# Reading a minibinder's interface with a restriction endonuclease

The target is a restriction endonuclease from Asanoa ferruginea, possibly just one domain of it.

Target sequence: MAKPRIDDEAVRLLAHHPELLYTLSPRQFEEIVADILVRSGFNHVHLTPPSRDGGVDIYAKKDDLVGTSLYLVECKLWRPENPVGRPVLQKLYGVLADKRANKAVVVATTRFTKDAREWAADKPYQMALRDYDAVTTWLGQCLDEG

Starting minibinder: QKPKEISSAEAKKLLAALARRKRRIEIILYYDDSGNIVKVRIKTPDGEDEYAFKDPRDVSPDVIEAFIQLLFRQ

Predicted structure:
Amino acid sequence: MAKPRIDDEAVRLLAHHPELLYTLSPRQFEEIVADILVRSGFNHVHLTPPSRDGGVDIYAKKDDLVGTSLYLVECKLWRPENPVGRPVLQKLYGVLADKRANKAVVVATTRFTKDAREWAADKPYQMALRDYDAVTTWLGQCLDEG
Amino acid sequence: QKPKEISSAEAKKLLAALARRKRRIEIILYYDDSGNIVKVRIKTPDGEDEYAFKDPRDVSPDVIEAFIQLLFRQ
Repeated sequence: MAKPRIDDEAVRLLAHHPELLYTLSPRQFEEIVADILVRSGFNHVHLTPPSRDGGVDIYAKKDDLVGTSLYLVECKLWRPENPVGRPVLQKLYGVLADKRANKAVVVATTRFTKDAREWAADKPYQMALRDYDAVTTWLGQCLDEG
Repeated sequence: QKPKEISSAEAKKLLAALARRKRRIEIILYYDDSGNIVKVRIKTPDGEDEYAFKDPRDVSPDVIEAFIQLLFRQ
């Protein structure tokens, strides 16, 4: 089913208190990211079962005039002092190739290192990075779509 | 039916008690113009209660987190 089950009130509370993102479990963070994607108009959003096998947290499909695009989304609920580095991106890029997906997105509750940002910038059509500020913006935008 | 007045500390205890129950809980939050929670209506299979915060500006982050956790269960 393409509709994650996070109550609108939970999204509203997190949008007003984004620092409380750090109190979530990693699974809860994955759930909120999946919910944001559904609310943003992705046609099919699949939150994978909890797994250690290095798979992707979320598969999301978007249909437009020219076809269906498959997005791979990896979620990192990391503390603010721990920036996400290039190795996380490189691993996901390998999965992108293996799954023959269209785009990979890393969504984090922290920032990305300069090296990570530069690495992703060389792949502007295949990789996107979304840091803490982007996530808080997403939460606010979900309320405006109400 | 007047809402029962509660403090932030009383709300923390109430929400903790609700969290221990494995029952369906419907929570409706009411906000002022500044986004502070001013009132909550809680519905369970056994009935419903309505609570008004004594000082909405002083609702602690612990209480807000408790609401989020309960809402994730639904």

The binder meets a largely helical patch of the target with its second strand and second helix. On the strand, Leu29 and Tyr31 rest against the target's Leu13. From the helix, Ile64, Ile68, Leu71 and Phe72 cover a stretch that includes the target's Ala10, Leu13, Leu14, Leu20 and Leu24.

All structures and binding effects here come from computation, not experiment. Each design mutates the parent sequence, meaning the best binder so far.

## Design 1

Problem: Would glycine in place of Leu71 tighten or loosen the predicted grip?

Solution: Loosen it, greatly. Leu71 lies against the target's Asp7, Glu9 and Ala10, and with glycine no reliable complex emerges. Glycine probably both empties that space and weakens the helix.

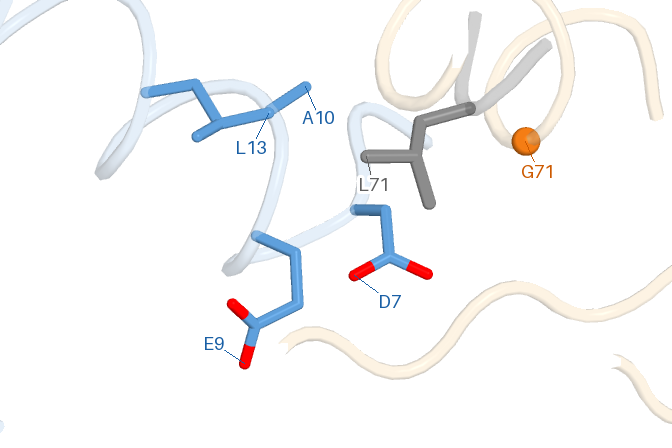
Glycine in place of Leu71, overlaid on the parent's pose near target Asp7, Glu9, Ala10 and Leu13, with old side chains gray, new ones orange and the target blue. In every panel, a dashed line is a polar contact in that particular model; some don't hold up in repeat predictions, and the text doesn't count them.

## Design 2

Problem: Do valine in place of Ile37 and histidine in place of Leu71 make the binder stick better?

Solution: No, predicted binding is far worse, and the binder's placement becomes uncertain. Loop residue Ile37 only grazes the target's Leu13, so losing the better-packed Leu71 is the likelier cause, though neither mutation is tested alone.

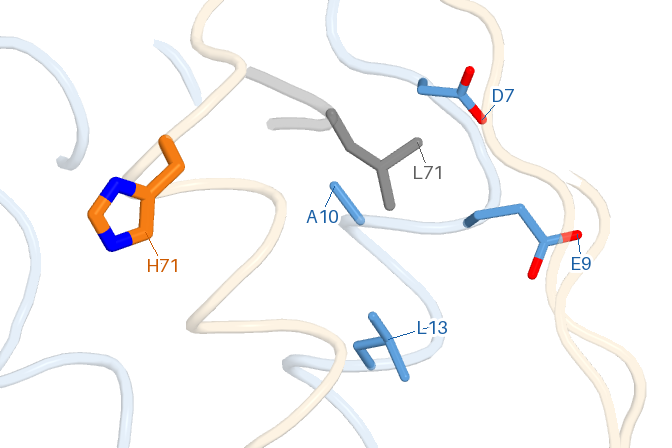
Histidine in place of Leu71, overlaid on the parent's pose near target Asp7, Glu9, Ala10 and Leu13.

## Design 3

Problem: Does tyrosine in place of Phe67 improve binding?

Solution: No, it is predicted to be much worse. Phe67, on the second helix, hardly meets the target's Leu13, yet the variant cannot be placed reliably. The added hydroxyl may disturb the binder's own packing.

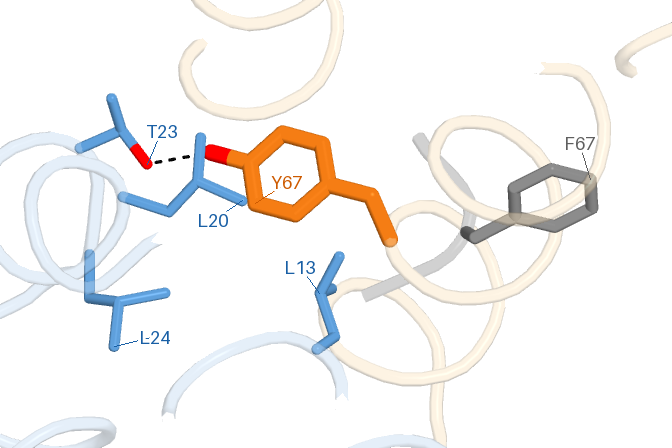
Tyrosine in place of Phe67, with target Leu13, Leu20, Thr23 and Leu24.

## Design 4

Problem: Verdict on phenylalanine in place of Tyr31, with threonine in place of Glu50?

Solution: Beneficial, by prediction. Position 31 gives up a hydrogen bond to the target's Glu9, keeps Arg12 and Leu13, and reaches His16. The binder's backbone gains hydrogen bonds, from Leu29 to target Glu9 and Arg12 and from Gly35 to target His17, while Ile68 leaves target Leu20.

Position 50, on the fourth strand, makes no lasting contact, but the two effects cannot be separated. Both mutations enter the parent sequence.

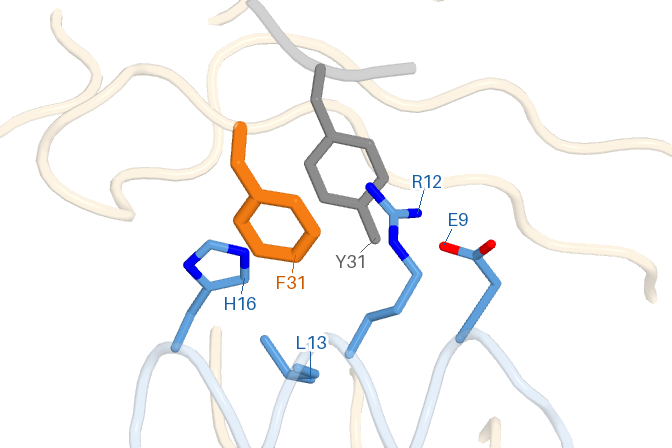
Phenylalanine in place of Tyr31, with target Glu9, Arg12, Leu13 and His16.

## Design 5

Problem: With arginine in place of Ile27, would the complex be more or less stable?

Solution: Far less stable, as modelled. Ile27, on the second strand, only brushes the target's Glu9, whereas arginine forms a salt bridge with Asp7. But the backbone bonds to target Arg12 and His17 vanish, as does Phe31's contact with His16, suggesting that the strand shifts.

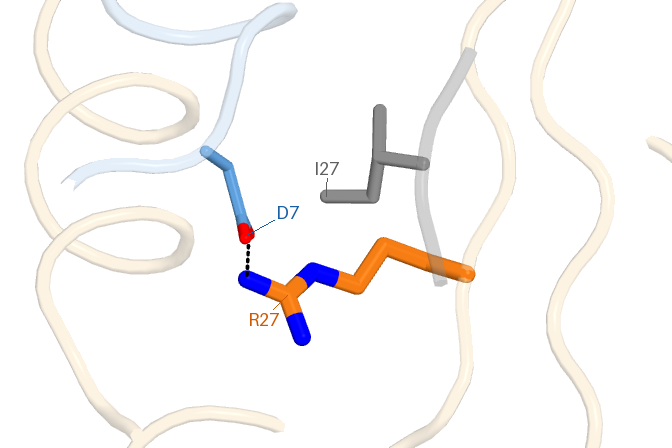
Arginine in place of Ile27, with target Asp7.

## Design 6

Problem: Which way does affinity move with histidine in place of both Ile27 and Gln69?

Solution: Steeply downward, the prediction says. Gln69 hydrogen-bonds to the target's Gln28 in the parent, and Ile27 skims Glu9. The variant finds no dependable position, and either histidine could be responsible.

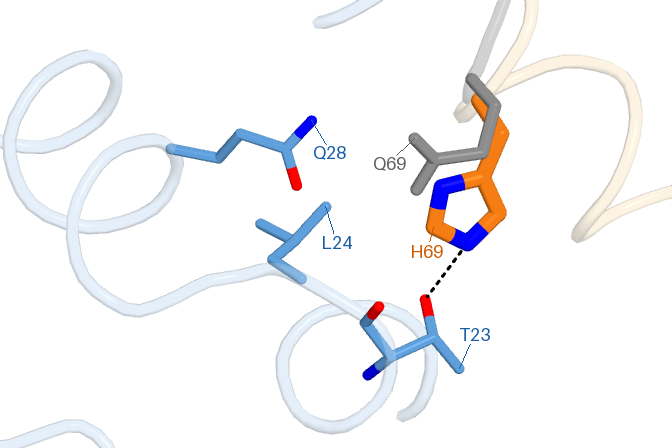
Histidine in place of Gln69, with target Thr23, Leu24 and Gln28.

## Design 7

Problem: Would histidine in place of Pro61 tighten or loosen the grip?

Solution: Neither, the model suggests. This second-helix position goes from no lasting contact to a light touch on the target's Leu20 and Thr23, apparently too little to matter. The parent keeps proline.

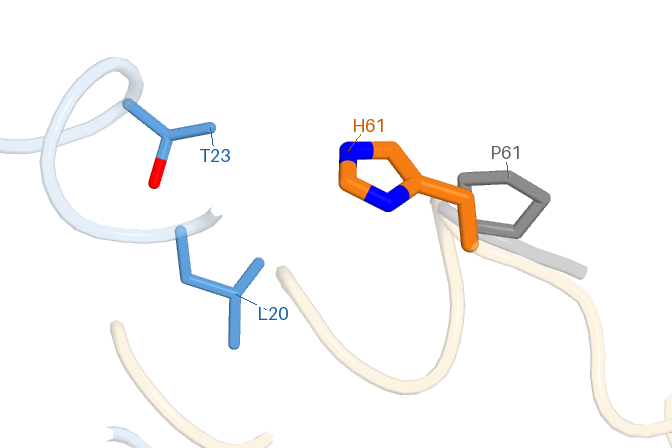
Histidine in place of Pro61, with target Leu20 and Thr23.

## Design 8

Problem: Do alanine in place of Glu65 and leucine in place of Ile68 help the binder stick?

Solution: Yes, predicted binding improves. Leu68 keeps the target's Ala10, Leu13 and Leu14 and adds Leu20 and Leu24, while Ala65 sits more lightly on Thr23 than glutamate does. Leucine's shape may fit this greasy patch better, and both new residues favor helices. The pair is carried forward, sharing the credit.

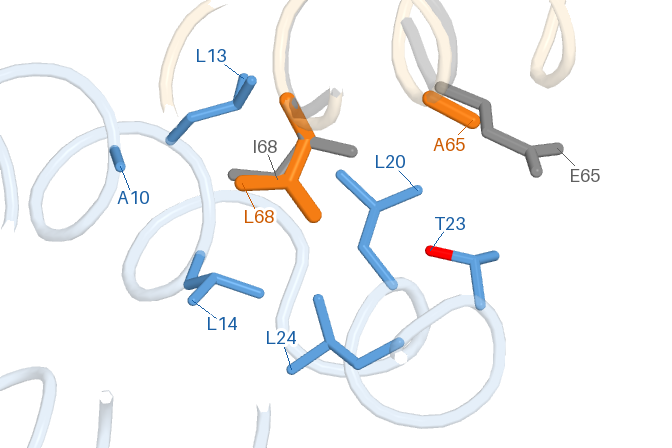
Leucine in place of Ile68 and alanine in place of Glu65, with target Ala10, Leu13, Leu14, Leu20, Thr23 and Leu24.

## Design 9

Problem: Does methionine in place of Phe72 improve binding?

Solution: Yes, according to the prediction. Methionine retains the target's Ile6, Gln28 and Ile32 but lets go of Leu24. A flexible chain may settle here more easily than a rigid ring. Met72 joins the parent sequence.

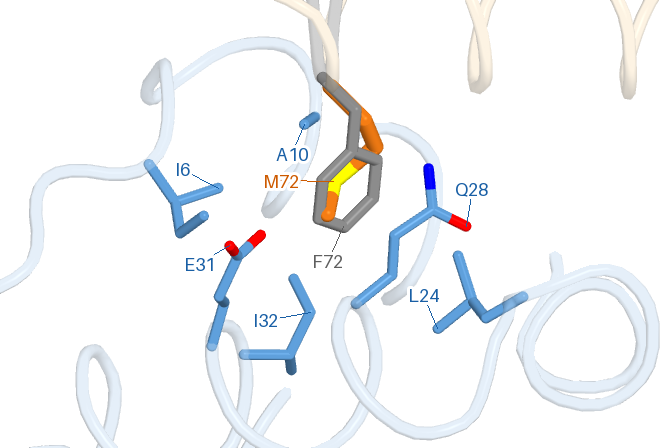
Methionine in place of Phe72, with target Ile6, Ala10, Leu24, Gln28, Glu31 and Ile32.

## Design 10

Problem: Verdict on glutamate in place of Ile27, with arginine in place of Ile28?

Solution: Detrimental, as computed. Both isoleucines just brush the target's Glu9, as does the new glutamate. Arg28 forms a salt bridge with Glu9 but also approaches the target's positive Arg12. Repulsion, or the loss of two good strand formers, may outweigh the bridge.

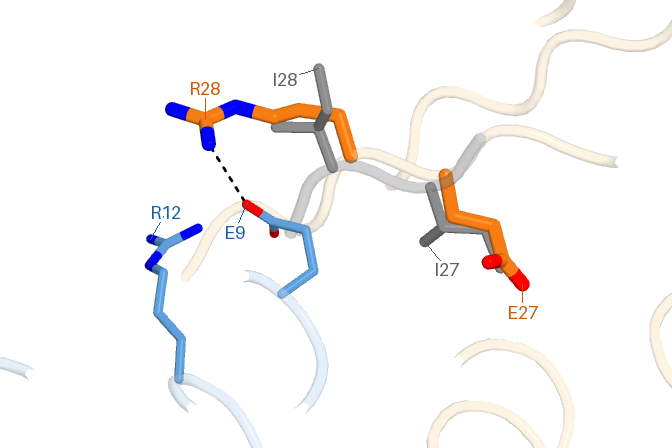
Arginine in place of Ile28 and glutamate in place of Ile27, with target Glu9 and Arg12.

## Design 11

Problem: Would histidine in place of Phe31 and tyrosine in place of Leu68 make the complex more or less stable?

Solution: Much less stable in the model, which yields no trustworthy arrangement. Both original residues press on the target's Leu13. Histidine is more polar and tyrosine bulkier, so either could spoil the fit.

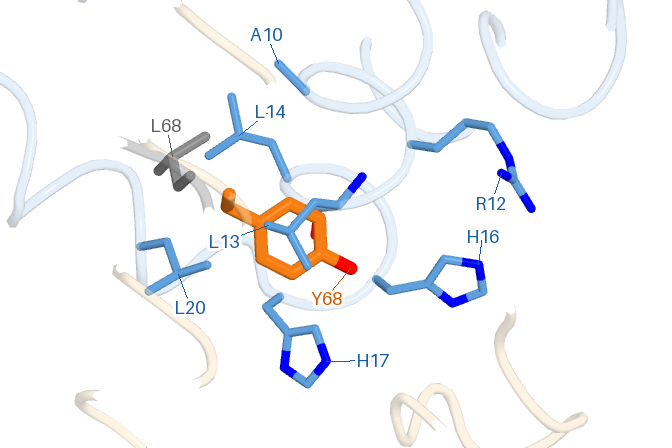
Tyrosine in place of Leu68, overlaid on the parent's pose near target Ala10, Leu13, Leu14 and Leu20.

## Design 12

Problem: Which way does alanine in place of the binder's Glu10 shift affinity?

Solution: Neither way; predicted affinity is about unchanged. This first-helix position has no regular contact with the target before or after, and the parent stands.

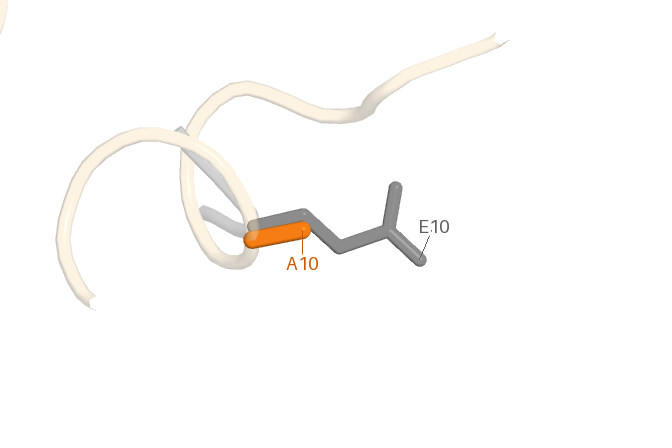
Alanine in place of the binder's Glu10, with no target residue near enough to draw.

## Design 13

Problem: Would methionine in place of Ile28 and lysine in place of Leu71 tighten or loosen the grip?

Solution: Loosen it, by prediction. Met28, like isoleucine, only skims the target's Glu9. Lys71 keeps leucine's contacts and forms salt bridges with target Asp7 and Glu9. Yet the backbone bonds to target Arg12 and His17 and the contact with His16 disappear, as in design 5, which may explain the decline.

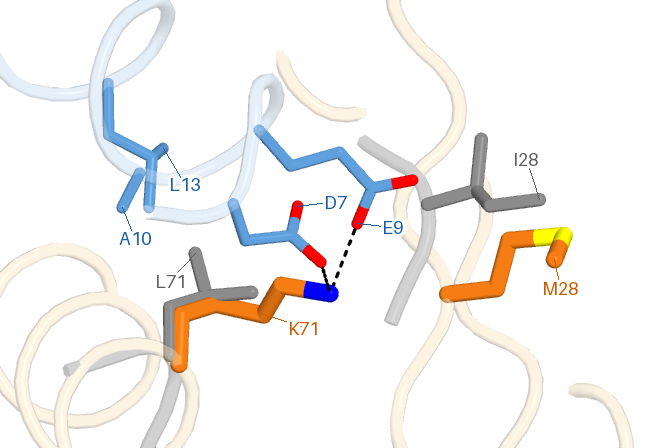
Lysine in place of Leu71 and methionine in place of Ile28, with target Asp7, Glu9, Ala10 and Leu13.

## Design 14

Problem: Does methionine in place of Gln69 make the binder stick better?

Solution: No, predicted binding stays roughly level. The hydrogen bond to the target's Gln28 gives way to glancing contacts with Thr23, Leu24 and Gln28. That bond seems dispensable, though the parent retains glutamine.

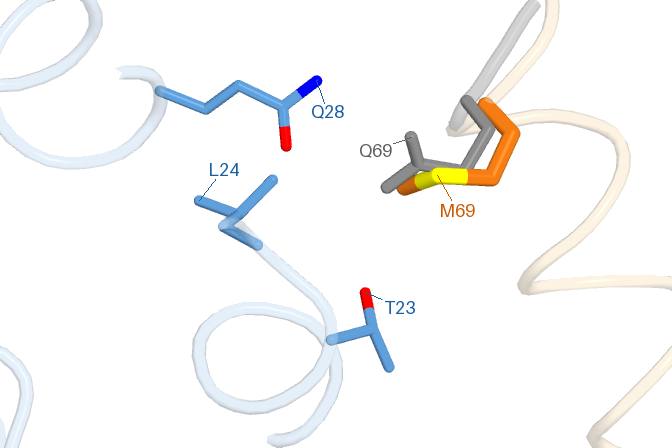
Methionine in place of Gln69, with target Thr23, Leu24 and Gln28.

## Design 15

Problem: Does isoleucine in place of Leu71 improve binding?

Solution: No, computed binding worsens. Isoleucine keeps the target's Glu9 and Ala10 and adds Asp7, so contacts do not explain the result. Its branch near the backbone may suit the helix less well.

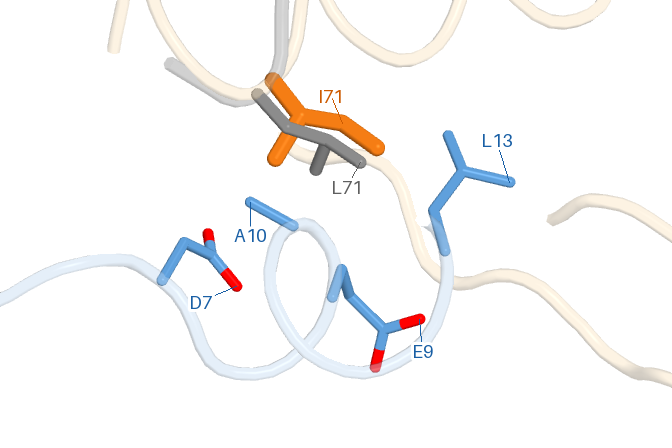
Isoleucine in place of Leu71, with target Asp7, Glu9, Ala10 and Leu13.

## Design 16

Problem: Verdict on lysine in place of Ile64?

Solution: Beneficial, the prediction says. Lysine stays against the target's His17 and Leu20, loses Leu13 and forms no salt bridge. The contacts leave the gain unexplained, though lysine's carbon chain can pack while its charge faces water. Lys64 is carried forward.

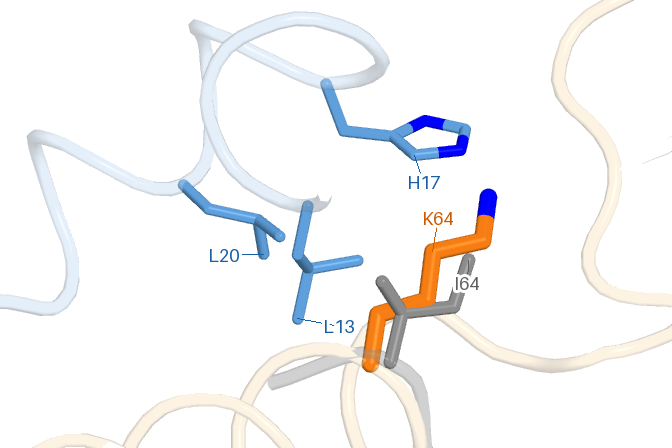
Lysine in place of Ile64, with target Leu13, His17 and Leu20.

## Design 17

Problem: With tyrosine in place of Phe31 and arginine in place of Met72, would the complex be more or less stable?

Solution: Far less stable, as predicted, with no convincing placement. Tyrosine is tolerated in the starting design, so suspicion falls on bringing arginine's charge toward the target's Ile6 and Ile32, where methionine packs. The pairing leaves that unproven.

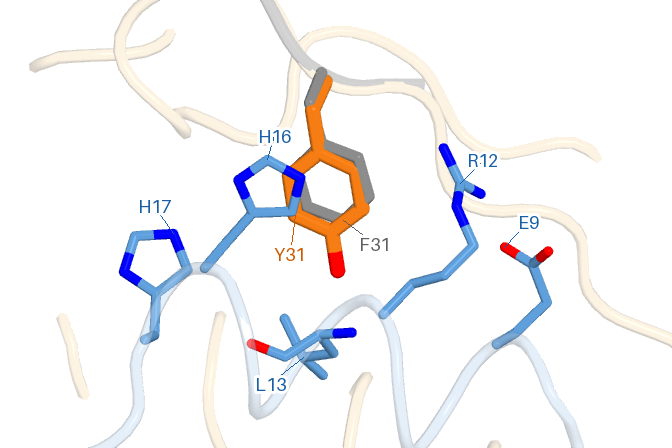
Tyrosine in place of Phe31, overlaid on the parent's pose near target Glu9, Arg12, Leu13, His16 and His17.

## What this target wants

Design 16 is the best overall, with a confidently modelled interface and much better predicted binding than the start. It carries Phe31, Thr50, Lys64, Ala65, Leu68 and Met72.

Final sequence: QKPKEISSAEAKKLLAALARRKRRIEIILYFDDSGNIVKVRIKTPDGEDTYAFKDPRDVSPDVKAAFLQLLMRQ

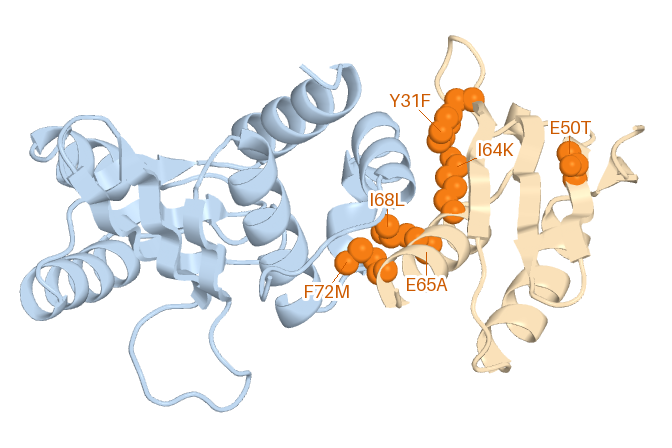
The final complex, target pale blue and binder pale orange, with side chains that differ from the start as orange spheres.

The predictions favor a nonpolar center: the binder's Leu29, Phe31 and Leu68 around target Leu13, Leu71 over target Glu9 and Ala10, and flexible Met72 against target Ile6 and Ile32. Alongside, they favor lysine at 64, small alanine at 65 in company with Leu68, and intact backbone hydrogen bonds from Leu29 and Gly35. Positions 10, 61 and 69 tolerate the single mutations tried.

They disfavor replacing Leu71, even with isoleucine, adding a hydroxyl to Phe67, and putting polar residues at 27. Salt bridges to the target's Asp7 or Glu9 look tempting, but every design that adds one is predicted to bind worse.